# Nanobody mutants against copper resistance protein B

Target, copper resistance protein B from Pseudomonadota: MKRTASVIAMVACAGVAHAEPGGVSSVSGPTVRDGETRIEARTVAYDGGALDGTWAHRAQAGHSFTDWWQATLIARASQPDGDDAELRSIGLENRIDFTATRDWPVHFGAQGEYKWGVNGADDEVELKLLMEHQSGPFSARLNLITERALGDGADWENGYAARFMWRASDAFALGVEAFGEIDADAHAAGPRATFRIGDATLGVGYLVGVDEAQADRQVRLGLEWSP

Starting nanobody (both chains numbered sequentially): DVQLVESGGGLVQPGGSLRLSCAASESFGRFSVLAWYRQGPGEQRELVAVINSELVMKYADSVKGRFTISRDNAKNMVYLLMSNLRPEDTAVYYCNRLNGEPWGQGTQVTVSS

Computed backbone of the complex, before any changes:
Amino acid sequence: MKRTASVIAMVACAGVAHAEPGGVSSVSGPTVRDGETRIEARTVAYDGGALDGTWAHRAQAGHSFTDWWQATLIARASQPDGDDAELRSIGLENRIDFTATRDWPVHFGAQGEYKWGVNGADDEVELKLLMEHQSGPFSARLNLITERALGDGADWENGYAARFMWRASDAFALGVEAFGEIDADAHAAGPRATFRIGDATLGVGYLVGVDEAQADRQVRLGLEWSP
Amino acid sequence: DVQLVESGGGLVQPGGSLRLSCAASESFGRFSVLAWYRQGPGEQRELVAVINSELVMKYADSVKGRFTISRDNAKNMVYLLMSNLRPEDTAVYYCNRLNGEPWGQGTQVTVSS
Repeated sequence: MKRTASVIAMVACAGVAHAEPGGVSSVSGPTVRDGETRIEARTVAYDGGALDGTWAHRAQAGHSFTDWWQATLIARASQPDGDDAELRSIGLENRIDFTATRDWPVHFGAQGEYKWGVNGADDEVELKLLMEHQSGPFSARLNLITERALGDGADWENGYAARFMWRASDAFALGVEAFGEIDADAHAAGPRATFRIGDATLGVGYLVGVDEAQADRQVRLGLEWSP
Repeated sequence: DVQLVESGGGLVQPGGSLRLSCAASESFGRFSVLAWYRQGPGEQRELVAVINSELVMKYADSVKGRFTISRDNAKNMVYLLMSNLRPEDTAVYYCNRLNGEPWGQGTQVTVSS
């Protein structure tokens, strides 16, 4: 019966706590290009749920010191509804390209980040395995992620990030992204587009929850400049 | 699976302050959204404050500027600092993941006029 099926569905869904995968996270690629400097800013607006009208921000600068090692300094801030942005962490991220100078069908890398928390944030560590495949105008990325706040009682949290892109021209690509938490069965996905403007790339994205764990929609904006 | 224990409530005069604590038996999750709720006598449980894993925060209009939510993922704790308390803030206060179950016992806050 419809009411019984609805109650069962609501009861099953009522057992799933709300989470918001995504935020200012990205789907990292493994590739390191010797001598490259990358400056990037990202912002996310939360829309329509419990965090409606709030924002999160990230700015970073990185440099590739070899053809296999890149280091990036990252700042993160949050902005409550109608209030000033507040710095939450400074992080140092190191990326290693295991497939540097190789022409394998799948490229691999790893990265680690130490986050120094400020203004109420914990210190944290994050580790990622990075995988990427490109075939003609198509690319696919997968990140397997684990992270932990530093202190007694904290656990390692496991997640993923994935991106599939179609490069329609030298200036435009379109695709999808997904972010999730494996242990809590929380997932968000949505479209992404990128626009190359000279040495800069503008990214826009929109994430929605794939199940009941996600209430807020996320409008994602990013600007990357590689001089 | 997550066990939640609220504490820090009590009797306080108008204008006073209290700090509520919520202890969890395990991690809330990488992307968790945490919340404090309150329930007055004969009322429905209402959302008071939320905080996500990136420390983006939002408050009910009735408490904005007076209450501050915070979280400590290293200790699996969430807090509510309540300042300038009013008789209308009298309620049992609960923490949880947003839309989470089950609920803890809550902690009683009474503001005597």

All structures were computer models, and their effects on binding were predicted from the modelled interfaces rather than measured.

## CDR1 and CDR2

The F31W mutant was expected to bind more tightly than the starting nanobody. In CDR1, F31 had rested against target E20, P21, G180 and E181, with backbone hydrogen bonds to E20 and E181. Tryptophan kept both bonds and traded the G180 contact for G22. Its broader ring probably covered this patch better. This mutant became the baseline.

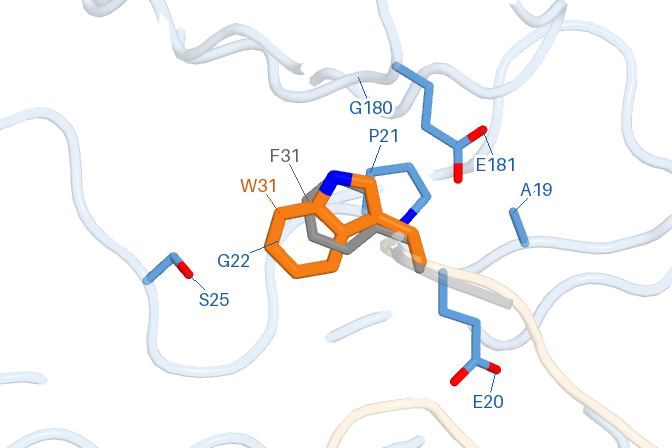
F31W near target E20, P21, G22 and E181, with the old side chain gray, the new one orange and target residues blue. Only one of the repeated predictions is pictured each time, with dashes for its possible hydrogen bonds; the discussion ignores those that don't recur across predictions.

The combined R30V, V33T and L55H changes helped predicted binding. In CDR1, R30 had formed salt bridges with target E126 and E147, whereas valine lay against E124, E147, R148 and A149. T33 only grazed the target, where V33 had contacted A19 and E20. In CDR2, H55 kept leucine's packing on R88 and A121 and its backbone bond to S78, but lost the one to R88.

Binder S27 lost its bond to target E157, while W31 left E20, packed against I145 and E147, and hydrogen-bonded to E147. Closer CDR1 packing may have outweighed the lost salt bridges, though no single change could be credited. All three joined the baseline.

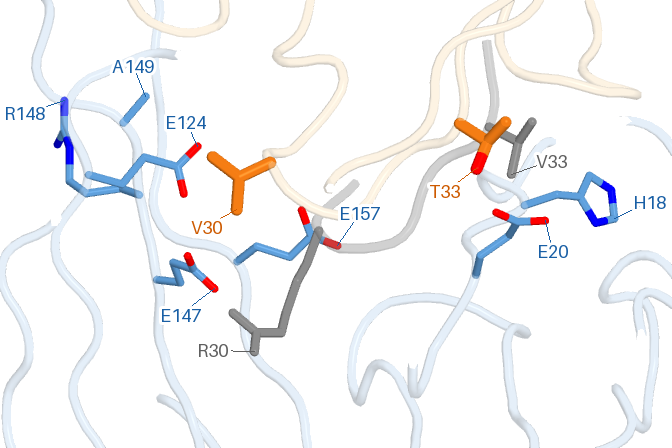
R30V and V33T near target H18, E20, E147, R148 and E157.

Introduced together into CDR2, E54R, V56S and K58P gave a predicted affinity far below the baseline's. E54 had hydrogen-bonded to target Y46 and the V24 backbone, V56 had packed on T54 and S78, and K58 had bonded to the D52 backbone. The mutant could not be placed reliably. Charge reversal, lost nonpolar surface or proline's backbone constraint could each have contributed.

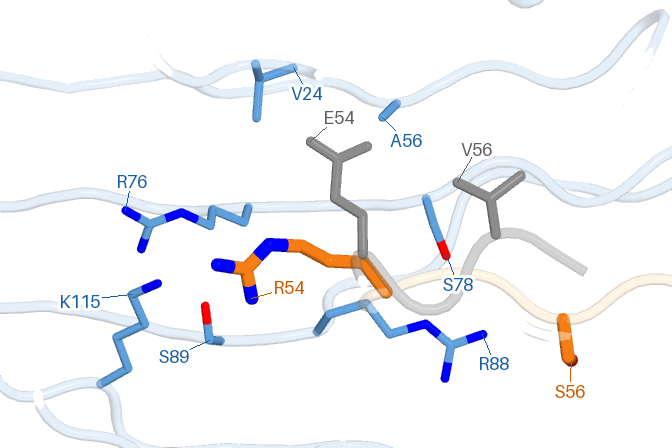
E54R and V56S, laid onto the earlier pose, near target V24, A56, S78 and R88.

The CDR1 mutant S32A was expected to bind about as tightly as the baseline. Serine had only brushed target H18 and A19, and alanine brushed H18 alone, so the hydroxyl apparently contributed little. The baseline kept serine.

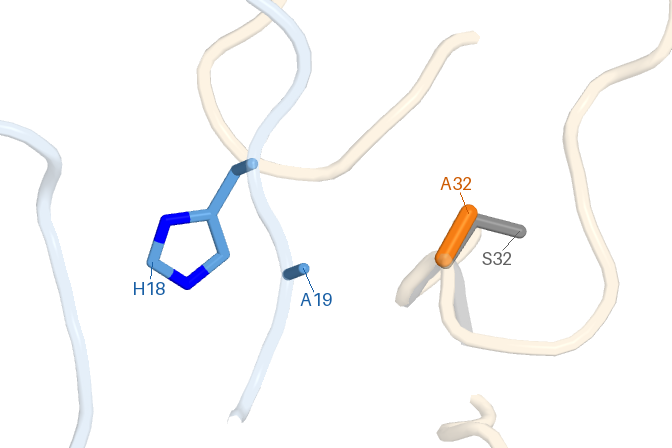
S32A beside target H18 and A19.

The CDR2 changes E54D, V56I and K58I severely hurt predicted binding and left no dependable pose. Aspartate kept the charge but may have been too short to reach target Y46 and V24. Isoleucine added bulk beside T54 and S78 and, at binder position 58, removed the amine able to bond to D52. None was adopted.

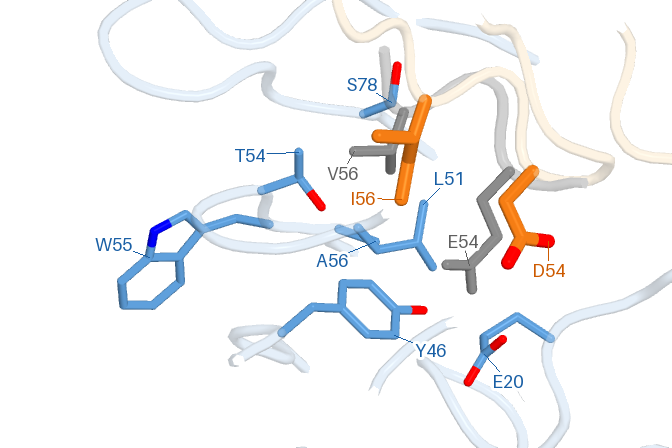
V56I and E54D near target Y46, T54, A56 and S78.

With G29H and T33Q in CDR1 and K58N in CDR2, predicted affinity fell far below the baseline's, and the binding position was uncertain. G29 and T33 had made only glancing contacts, but K58 had lain along target L51, D52 and T54. Asparagine's shorter reach was one possible cause, and crowding in CDR1 another.

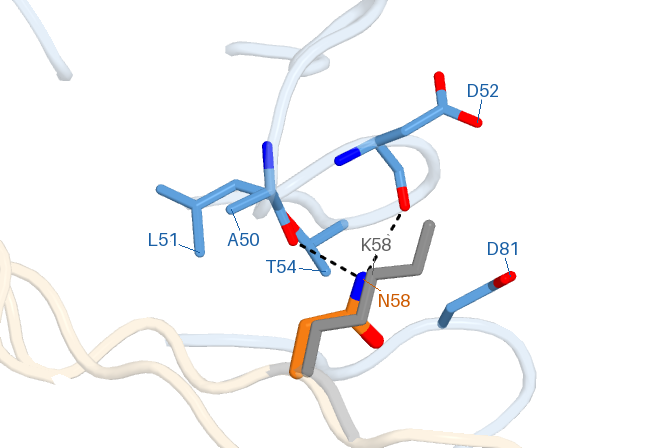
K58N near target L51, D52, T54 and D81.

The W31H, S32V, N52H mutant was expected to bind far more weakly than the baseline, and no reliable complex emerged. W31 had covered target I145, E147, E157, N158, G159 and E181, a surface that histidine's smaller ring would struggle to span. In CDR2, N52 had hydrogen-bonded to Y46, while S32 had contributed little contact. Either larger disturbance might have explained the result.

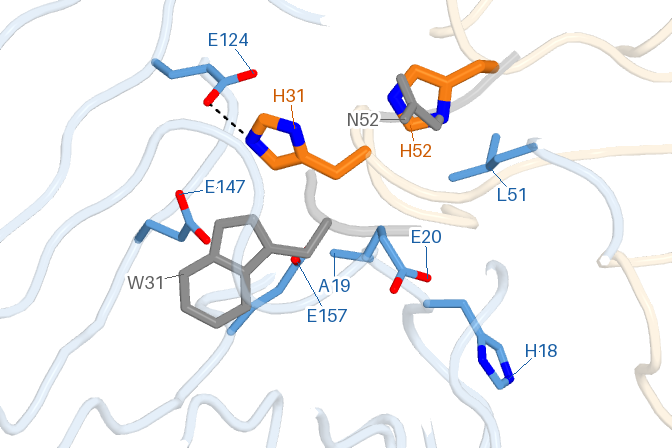
W31H and N52H near target E20, L51, E147 and E157.

## CDR2, CDR3 and the surface around target A50

The G29S, V50K and L98N changes greatly hurt predicted binding, with no trustworthy placement. G29 had merely grazed target E157. However, V50 in CDR2 had packed on target A50 and L51, and L98 in CDR3 on A50 and Q214. Putting charged and polar groups against this largely nonpolar spot was plausibly costly.

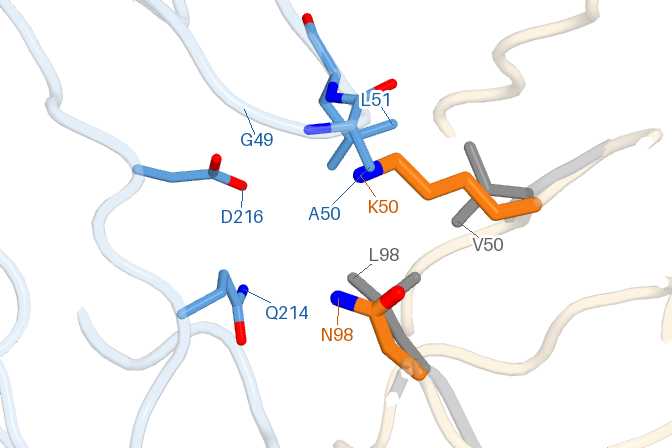
L98N and V50K, laid onto the earlier pose, near target A50, L51 and Q214.

Introduced into CDR2, M57I left predicted affinity roughly at the baseline level. Both methionine and isoleucine only skimmed target T54, P80 and R88, suggesting that this peripheral position could accept either shape. Methionine was retained.

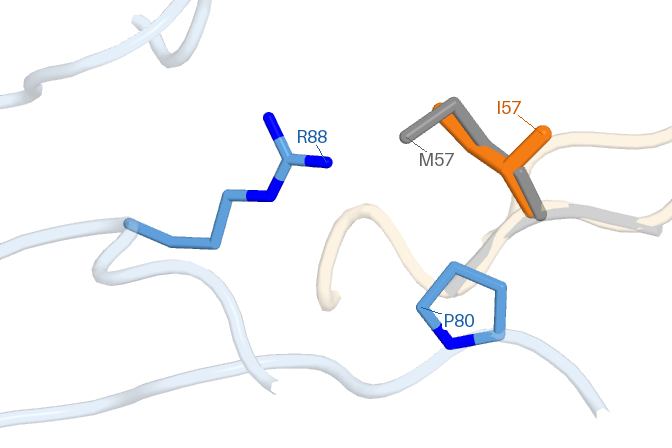
M57I near target P80 and R88.

The CDR3 mutant L98Q was expected to bind much more weakly than the baseline. Leucine's packing on target A50 and Q214 disappeared. Glutamine instead lay against H18 and A19 and hydrogen-bonded to the A19 backbone, while its own backbone paired with A17. These new bonds apparently did not compensate for the lost nonpolar contact.

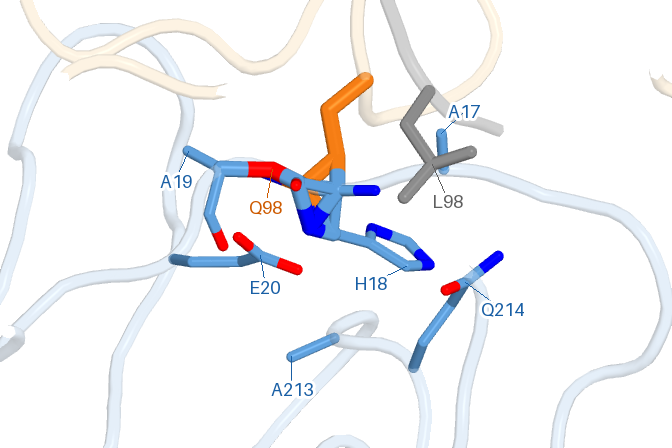
L98Q, with the old binder laid onto the new pose, near target A17, H18, A19 and Q214.

The CDR2 change H55A hurt predicted binding, and histidine stayed in the baseline. Alanine kept the backbone bond to target S78 and the R88 contact, but no longer reached A121. In the framework, N73 lost a hydrogen bond and packing with target D122, although A74 gained contact there. Leucine and histidine had both reached A121, so side-chain size probably mattered.

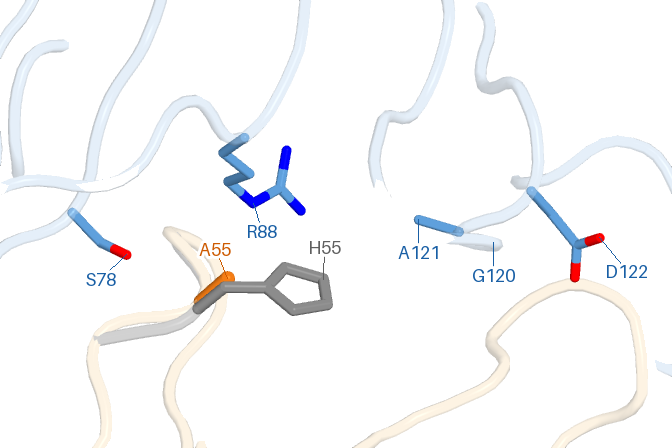
H55A near target S78, R88, A121 and D122.

Introduced alone into CDR2, V50L sharply reduced predicted affinity, and the nanobody could not be positioned with confidence. Valine had fitted against target A50 and L51. Leucine is also nonpolar but longer and differently branched, which suggested that this site was selective for shape.

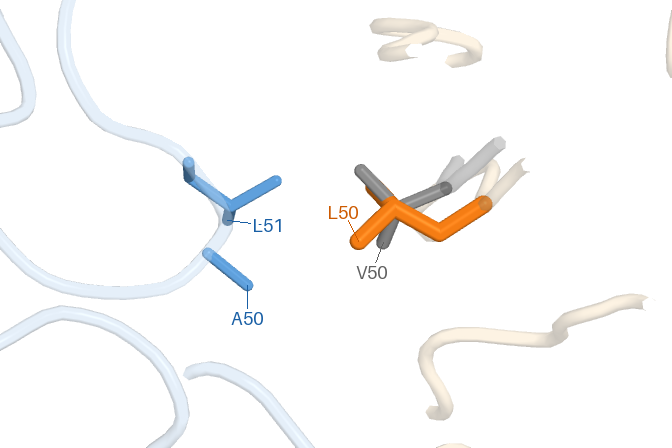
V50L beside target A50 and L51.

The CDR2 mutant N52R was expected to bind far less tightly than the baseline, and it lacked a credible pose. Asparagine had hydrogen-bonded to target Y46 while resting on L51. A long, charged arginine probably could not reproduce that compact fit.

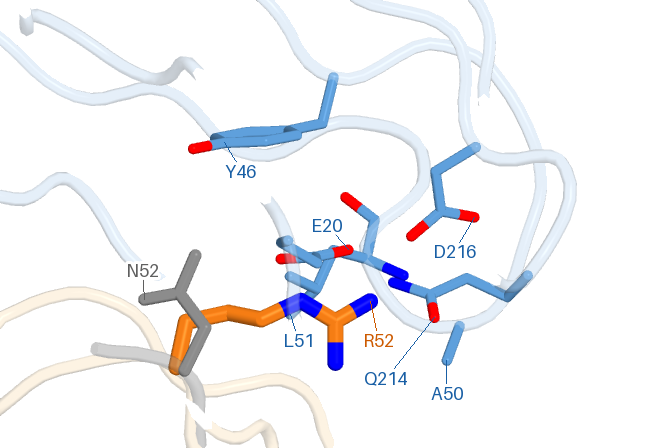
N52R, laid onto the earlier pose, near target Y46, A50 and L51.

The H55K change in CDR2, with R97Y and L98F in CDR3, badly hurt predicted binding and gave no reliable structure. Lysine put a positive charge where histidine had packed on target R88. Phenylalanine added bulk at the contact with A50 and Q214, while R97 had only grazed A17 and H18. Repulsion or crowding was possible, but the two could not be separated.

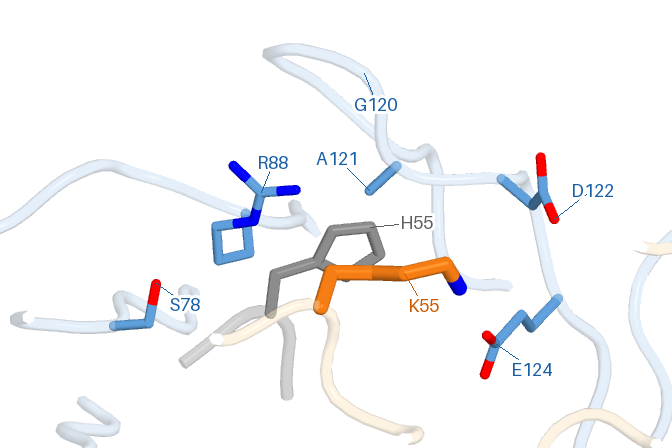
H55K near target S78, R88, A121 and D122.

## CDR1 and the edges of the interface

Introduced together into CDR1, G29F, V30G and W31F gave a predicted affinity far below the baseline's. F29 found no lasting contact. G30 lost valine's packing and its backbone bond to target E157. F31 contacted E124, E147, R148 and E157, partly occupying valine's former site, but lacked tryptophan's bond to E147 and its reach to I145 and E181. Binder K58 gained a salt bridge with target D52, while E54 left G23. Reduced CDR1 coverage was the likeliest explanation.

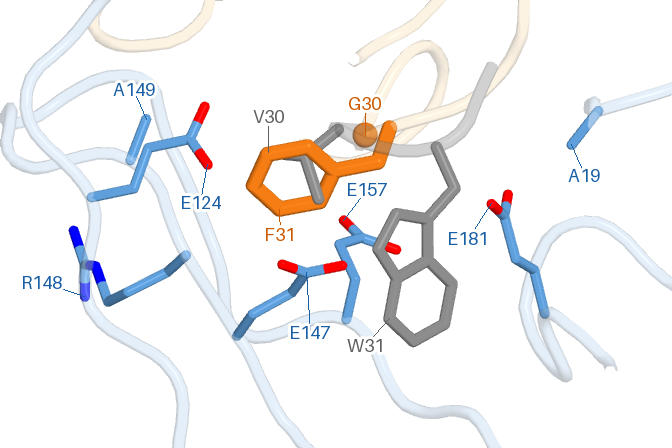
W31F and V30G near target E124, E147, R148 and E157.

The mutant with S27R in CDR1 and R97F and N99D in CDR3 was expected to bind far more weakly than the baseline. S27 had rested on target D155, R97 had brushed A17 and H18, and N99 had brushed H18 and Q214. No dependable pose emerged, and these light contacts did not explain the size of the loss.

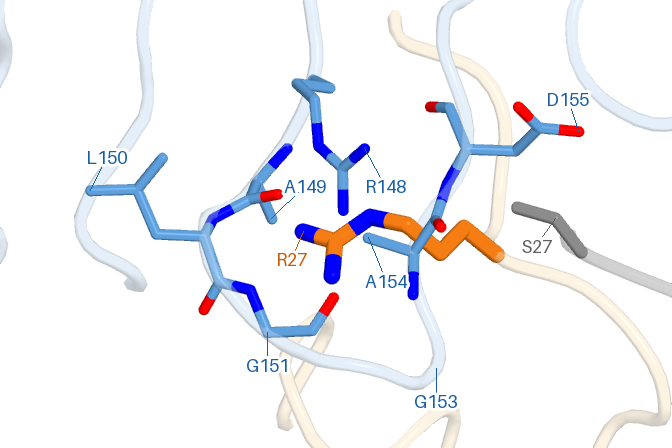
S27R, laid onto the earlier pose, near target R148, G153 and D155.

The changes E54W and M57Q in CDR2 and R97I in CDR3 greatly hurt predicted binding, leaving the placement unresolved. M57 and R97 had been peripheral, but E54 had contacted target G23 and A56 and bonded to V24 and Y46. Replacing its carboxylate with a bulky ring was a plausible cause, though not an isolated one.

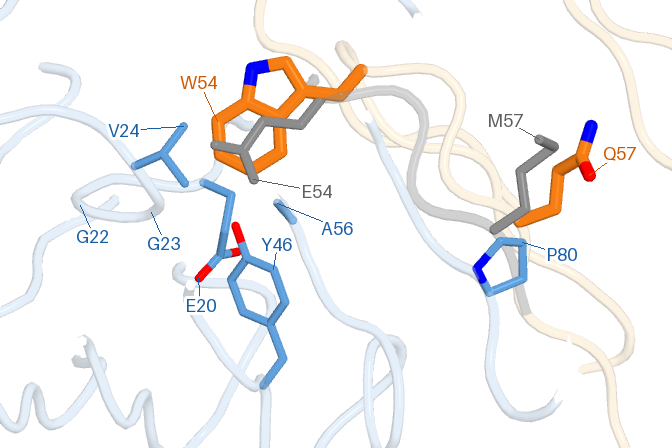
E54W and M57Q near target G23, V24, Y46 and P80.

## What the predictions favored

The best design carried R30V, F31W, V33T and L55H. It was predicted to bind far better than the starting nanobody, with moderate confidence in the modelled interface.

Final sequence: DVQLVESGGGLVQPGGSLRLSCAASESFGVWSTLAWYRQGPGEQRELVAVINSEHVMKYADSVKGRFTISRDNAKNMVYLLMSNLRPEDTAVYYCNRLNGEPWGQGTQVTVSS

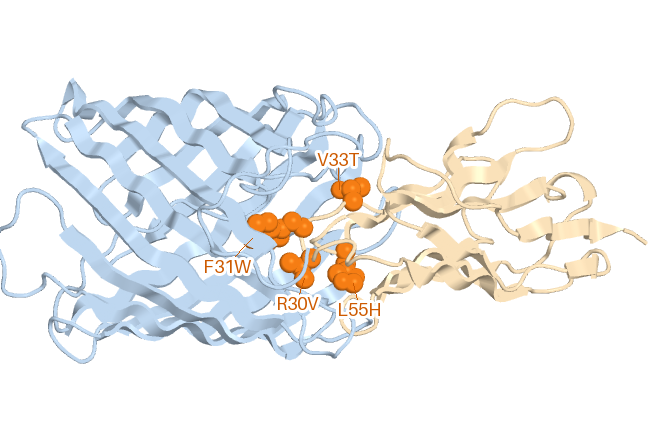
The final complex, with the target pale blue, the binder pale orange and the changed side chains as orange spheres.

In CDR1, the predictions favored tryptophan at 31, covering the target strands around I145, E147 and E181. Beside it, valine at 30 served without arginine's salt bridges, although it was never introduced alone.

Around target A50, L51 and Y46, they favored valine at binder position 50, a compact hydrogen-bonding asparagine at 52 and nonpolar leucine at 98. Position 55 appeared to need enough bulk to reach target A121, with framework N73 and A74 bonding to D122 nearby. E54, V56 and K58 supplied further bonds and packing and seemed best preserved, though they were only changed in combinations.

Binder positions 32 and 57 tolerated conservative changes without predicted gain. The models argued against longer side chains at 50 or 52, trimming 55 to alanine, and trading leucine's packing at 98 for polar contacts.